# An antibody Fv modelled against a HicB-like antitoxin domain

## The starting interface

The design is an antibody Fv directed at a HicB-like antitoxin domain-containing protein from Sphingomonadaceae. All structures and binding outcomes described here are computational predictions, and none comes from an experiment.

Target sequence, possibly one domain of the protein: MTHYIGVVHKDADSSYGIAFPDLPGCFSAGESLAELERNAIEALELFLDGEDVEAFPASDMTDIRAGLPEDDQGAMLMAVPFVRSGGRTVRVNFTVDAATLAAIDAAAKRRKLSRSAFLVSAAHNEMSGAH

Starting design: VH: QVQLQESGPGLVKPSETLSLTCSVSGGSDRRYYWTWIRQPPGKGLEWVGYIGSDGIPIYNPSLKSRITISVAPSKNHFSLELTSMTAADTAVYYCARLDMRQEDGDNYWGQGTLVTVSS VL: DIVMTQSPVSLPVTPGEPASISCNSSQSLTQLNGKINLDWYLQKPGQSPKLMIYLVSDRAFGVPDRFSGSGSGTDFTLKISRVEAEDVGVYYCMQLSHPPFTFGPGTRVDIK

A model of the two together, with the target as the first chain:
Amino acid sequence: MTHYIGVVHKDADSSYGIAFPDLPGCFSAGESLAELERNAIEALELFLDGEDVEAFPASDMTDIRAGLPEDDQGAMLMAVPFVRSGGRTVRVNFTVDAATLAAIDAAAKRRKLSRSAFLVSAAHNEMSGAH
Amino acid sequence: QVQLQESGPGLVKPSETLSLTCSVSGGSDRRYYWTWIRQPPGKGLEWVGYIGSDGIPIYNPSLKSRITISVAPSKNHFSLELTSMTAADTAVYYCARLDMRQEDGDNYWGQGTLVTVSS
Amino acid sequence: DIVMTQSPVSLPVTPGEPASISCNSSQSLTQLNGKINLDWYLQKPGQSPKLMIYLVSDRAFGVPDRFSGSGSGTDFTLKISRVEAEDVGVYYCMQLSHPPFTFGPGTRVDIK
């Protein structure tokens, strides 16, 4: 898990924006810091989709602060996690009873996801401690 | 080959809402950003905002309270709504697909559609 | 907001001669990794803008090598080594380093 340091800006209308100095062109926004954090995670995933993470090394917070323009020296910094999902698809097999599989497929359909995408999403949630 | 085409009304009354759609053909890549740009007749270009595949729009602050940009679930079109139109909003509106990472200069623009605000 | 300025406003040129267009930003466009998101567009009469140069100096697909870009910090230049009739139009610089993204006011290139 890599953390990229985001530089947070607040508009006069209480909106938040974030930019990533290590990822030029990666931006996000939110109406609260909690929303900003969730949206920033999505923005990292969009920006880095299909990329080798080693091409975008993450700087630590001290280096980011030292490199900020004078006007941004007082800005809030946020460490935003990025988790690369393996990068390559591999075929896996598992055994599950038919009723459970039907429930999985019904849940996937409600979220407009494939079976595989639903199962991967559920596994990610469990690994992060979400229930 | 990516192609973009704007559609919507050419005439909008003052105080009404503009609604434009950009149709995208030739594929949709998750890493590109769906953008609106406008140009008043005889004047320069103004960035309106964009939306990425993450569904999170970034708006020009000068227009933020009046803009909604959205992308269809199918990713084959995206839209602009701009409320409370005035004469100052008369412009050619362009949709574009920009590569915000700027790795290969892969930018595509629609032909533009003139929107006139008149009573 | 980063203000972009361009000079000259109008540039009449003789075919076959060089042309140079300046673009300046109100603050540095240099990112932490040293990259500068600065583009040049050409808008021919009645057409949408077309990307000519990105990242200060990289030519977009199909752009002739008579077009070159340079610059750093706040000062950027587009050069045309030998102007041709098809190069007529309005040239815009655009910064994509800091939202809101902003364009220069344009430089009109015309044949004398």

Numbering is sequential along each chain. Binder residues are labelled VH or VL, and residues without a chain label belong to the target.

VH lies against a target helix, with VH I56 on N39 and both VH Y33 and VH D54 on L46. VH R30 forms a salt bridge with D49 in the following loop, while VH R31 and VH R101 pair with E51. VL P99 and VL F101 rest on the strand residue F27, and CDR-L1 covers P21, P24 and I64. Each mutant is built from, and compared with, the working design, meaning the best one so far.

## CDR-L1 and the VH contact loops

VL L32F, in CDR-L1, is predicted to bind better than the starting design. The leucine lies between P21 and the helical residue I64. Phenylalanine keeps both contacts and extends to G67, where the absence of a side chain probably leaves room for a flat ring. The change enters the working design.

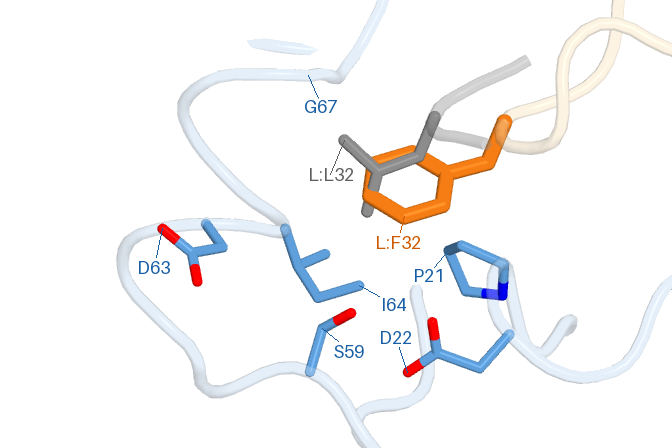
VL L32F near target P21, I64 and G67, with the old side chain gray, the new one orange and target residues blue. Dashes in these pictures mark polar contacts in a single prediction; some don't hold up in repeat predictions, and the text doesn't count them.

With VH Y50G, computed binding drops sharply. This CDR-H2 tyrosine only grazes F27, yet the mutant cannot be placed on the target with confidence. So light a contact does not explain the loss; the ring may instead support neighbouring binder loops. The tyrosine stays.

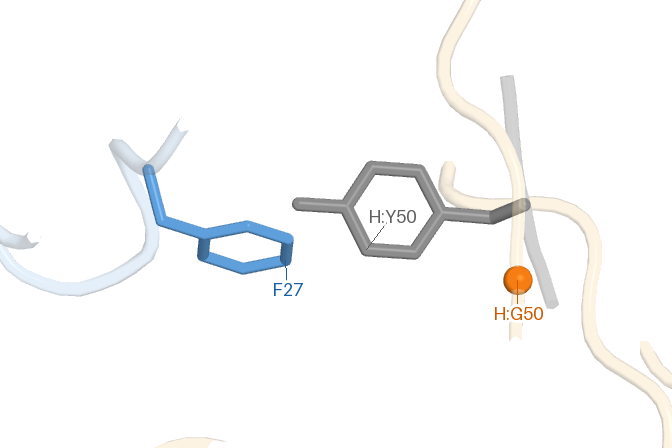
VH Y50G beside target F27.

The combination of VH R30I, VH R31W and VL F32P is a far poorer predicted binder and is set aside. The arginines pair with D49 and E51 in the working design, and the phenylalanine covers P21, I64 and G67. Their replacements remove positive charge and constrain the CDR-L1 backbone, but without a reliable model of the complex the loss cannot be assigned to any one change.

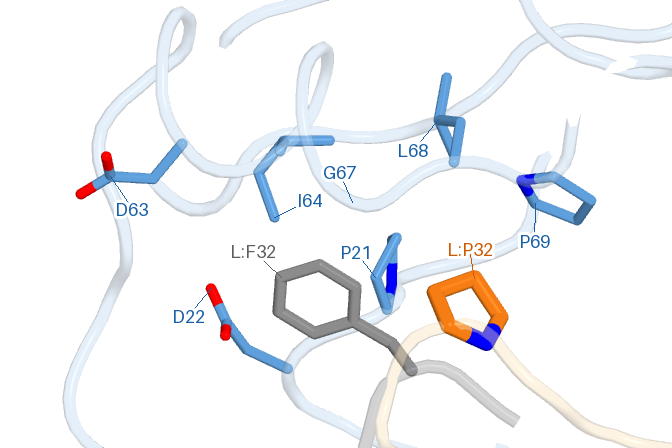
VL F32P near target P21, I64 and G67, with the mutant laid onto the earlier design's pose.

VH R31Y underperforms in silico. The CDR-H1 arginine's salt bridge with E51 gives way to tyrosine packing against L46. Nonpolar contact apparently does not make up for the lost charge beside this acidic loop, and arginine is retained.

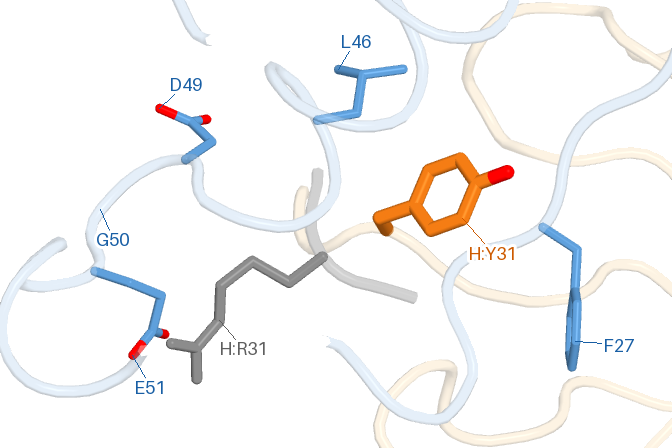
VH R31Y among target L46, D49 and E51.

## The CDR3 loops and their surroundings

VL P100H makes the modelled interaction much stronger. The CDR-L3 proline has no persistent target contact, and histidine merely brushes S14. The other gains appear across the interface: VH R31 now packs against F47 and hydrogen-bonds to the D49 backbone, and VH Y33 bonds to the F27 backbone. Replacing a rigid proline may let the Fv seat differently, making the benefit indirect. The histidine is carried forward.

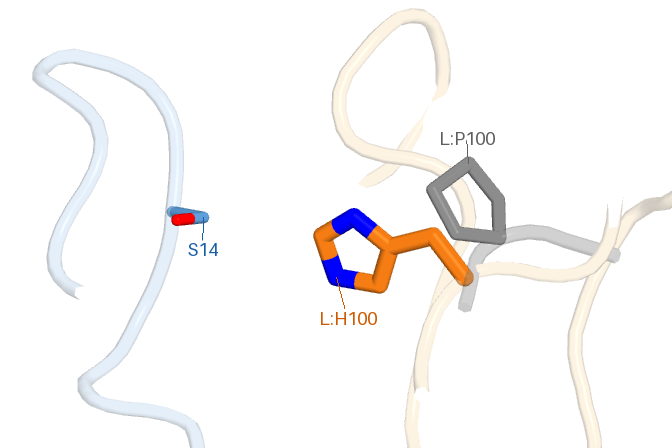
VL P100H beside target S14.

VH R101K leaves computed binding essentially unchanged. Like arginine, lysine at this CDR-H3 position pairs with E51, packs against F47 and hydrogen-bonds to its backbone. Contact with F56 is lost, while others appear, including VH M100 on F47. Either long, positive side chain seems adequate, and the working design keeps arginine.

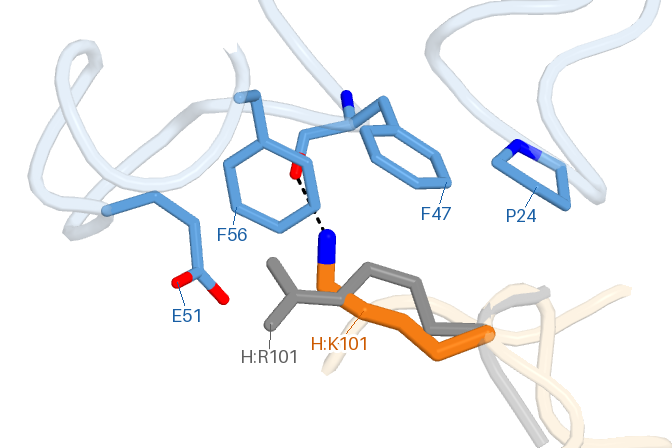
VH R101K near target F47, E51 and F56.

VL F32H performs about as well in silico as the working design. Histidine preserves the packing on P21 and I64 and a backbone hydrogen bond to P21, and it trades contact with D63 and G67 for a hydrogen bond to S59. The site appears to accept a polar ring too, but phenylalanine remains.

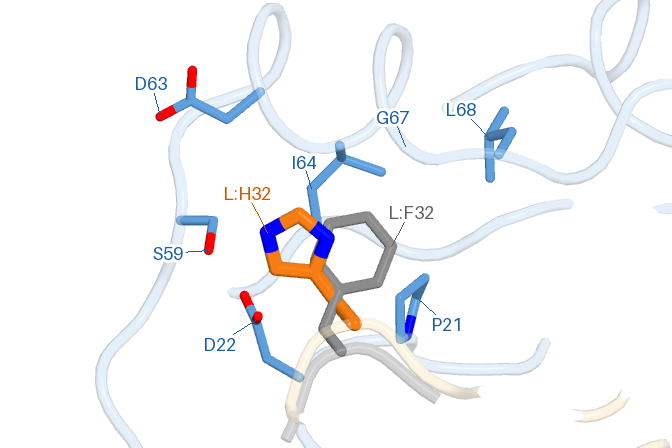
VL F32H among target P21, S59, I64 and G67.

VH D54Y is predicted to bind far worse and is discarded. The CDR-H2 aspartate touches L46 and sits near the like-charged E42, yet removing that apparent repulsion yields no dependable pose. Tyrosine may be too bulky here, or aspartate may help shape the loop; the contacts cannot settle this.

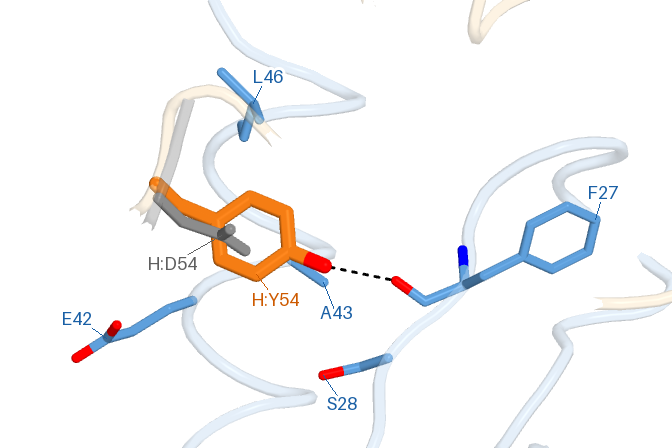
VH D54Y near target E42, A43 and L46.

VL S97L has no clear effect on predicted binding. The CDR-L3 serine only skims F27, and leucine makes similarly marginal contact with A19 and F27. Elsewhere, VL P99 gains H9, while VH R31 leaves F47 and VL F32 loses its backbone bond. The added bulk seems to find little surface to bury, and serine is kept.

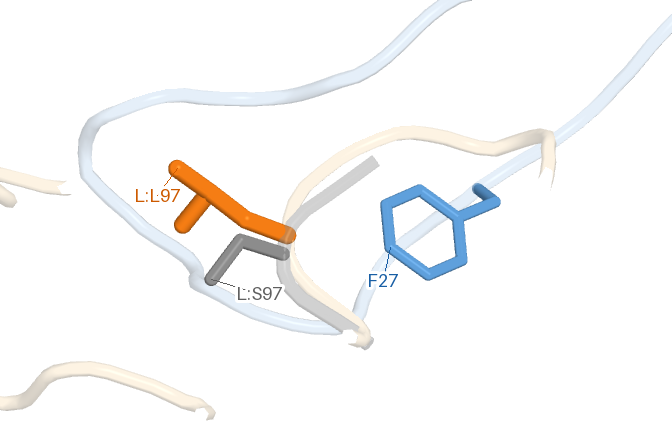
VL S97L beside target F27.

VL P99M outperforms the working design in silico. Proline lies on A19 and F27, whereas methionine contacts G17 and F27. Its flexible, nonpolar side chain may fit the opening over the strand glycine more closely. The gain comes despite the loss of the hydrogen bond from VH R31 to D49, and the departure of VL D1 from the like-charged D11 may contribute. Methionine is adopted.

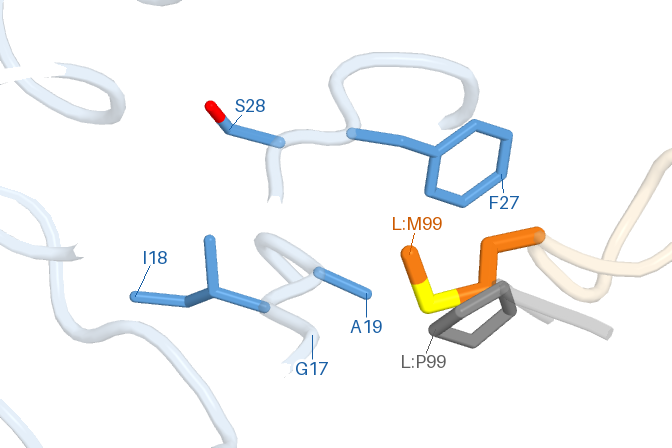
VL P99M over target G17, A19 and F27.

## Around the P21–F27 segment and the adjacent helix

For VL N33W, the modelled interaction is about as strong as before. The CDR-L1 asparagine packs against P24; tryptophan instead hydrogen-bonds to D22, while VL K35 moves onto P24. These exchanges seem to balance, so asparagine stays.

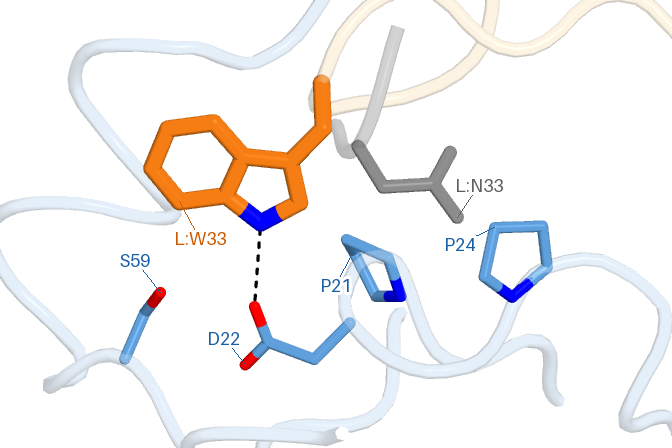
VL N33W near target D22 and P24.

Together, VL F32L, VL N37S and VL M99P give a poorer predicted binder. Leucine gives up G67, serine loses the asparagine's faint contact with P24 and G25, and proline returns from G17 to A19. VL D1 again approaches D11. Undoing two favourable changes could account for the result, leaving the effect of VL N37S unknown. None is kept.

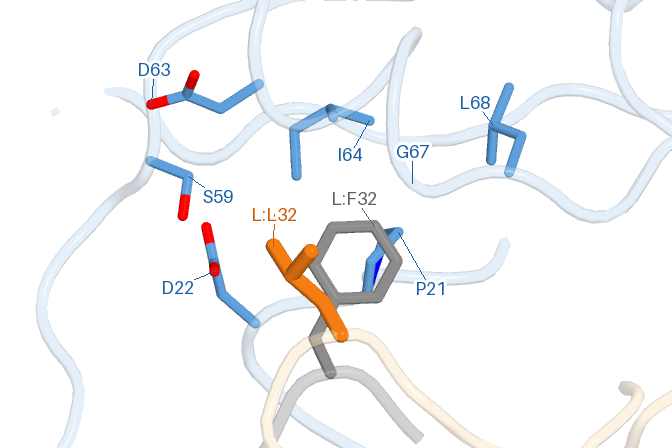
VL F32L near target P21, I64 and G67.

Computed binding goes down with VH Y33D. The CDR-H1 tyrosine packs on F27 and hydrogen-bonds to the backbone of G25 and F27, but aspartate holds no lasting contact. The pose shifts, with VH M100 leaving L46 and VH R101 losing its packing on E51 and F56. A short, charged side chain probably can neither reach that backbone nor cover the ring. Tyrosine is retained.

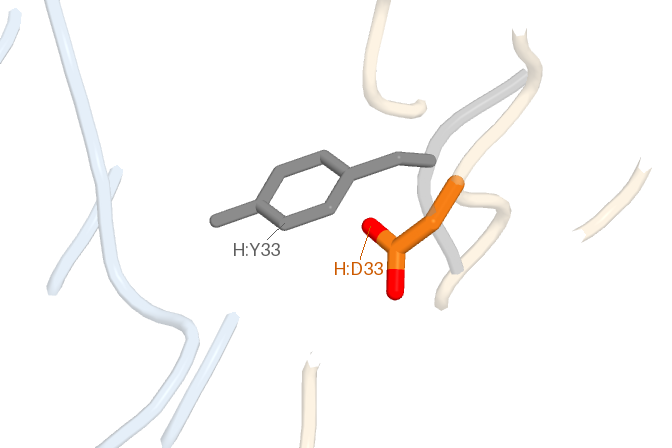
VH Y33D, with the old binder laid onto the new pose and no target residue close enough to be drawn.

The mutant combining VH G52L, VH G55R and VL Q31F is predicted to bind better. Neither CDR-H2 glycine makes steady contact, whereas the leucine packs against A43 and L46 and the arginine forms a salt bridge with E42. VH S53 also hydrogen-bonds to E42, and both it and VH D54 withdraw from L46. In CDR-L1, phenylalanine keeps the glutamine's contact with P24 and adds P21. Each change looks chemically suited to its site, but their contributions cannot be separated. All three are adopted.

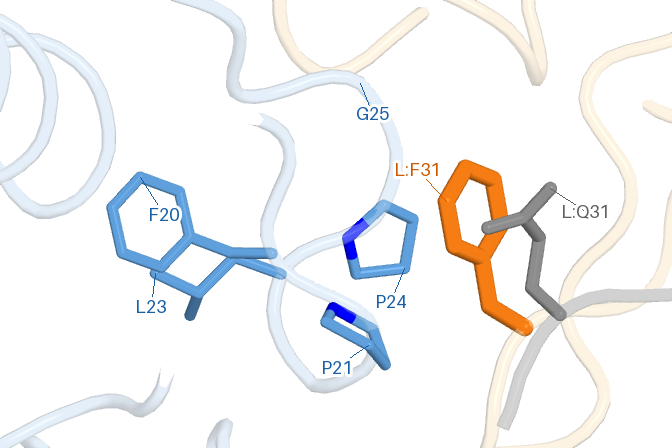
VL Q31F near target P21 and P24.

## The resulting interface

The best design overall carries VH G52L and G55R with VL Q31F, L32F, P99M and P100H. Its interface is modelled with confidence, and it is predicted to bind far better than the starting Fv.

Final design: VH: QVQLQESGPGLVKPSETLSLTCSVSGGSDRRYYWTWIRQPPGKGLEWVGYILSDRIPIYNPSLKSRITISVAPSKNHFSLELTSMTAADTAVYYCARLDMRQEDGDNYWGQGTLVTVSS VL: DIVMTQSPVSLPVTPGEPASISCNSSQSLTFFNGKINLDWYLQKPGQSPKLMIYLVSDRAFGVPDRFSGSGSGTDFTLKISRVEAEDVGVYYCMQLSHMHFTFGPGTRVDIK

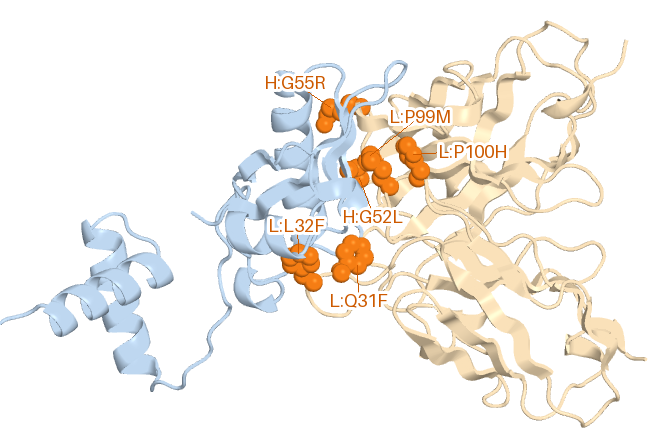
The final complex, with the target pale blue, the binder pale orange and side chains that differ from the start as orange spheres.

## What the predictions favor

The predictions favor nonpolar cover around F27, supplied by VL M99, VL F101 and VH Y33, whose hydroxyl can also bond to the target backbone. A ring at VL 32, phenylalanine or histidine, suits the P21 and I64 patch. Histidine is preferred to proline at VL 100, probably for indirect reasons. VH L52 and VH M100 cover L46, and VL F31 covers P21 and P24, although the changes at VH 52, VH 55 and VL 31 are supported only as a group.

The acidic edge suits positive side chains: VH R30 at D49, arginine or lysine at VH 101 by E51, and VH R55 at E42. Arginine is also preferred to tyrosine at VH 31, though its salt bridge is absent from the final model.

The models argue against stripping charge from CDR-H1, replacing VH Y33 with aspartate, reducing VH Y50 to glycine or placing tyrosine at VH 54. Extra bulk at VL 33 or VL 97 brings no predicted benefit.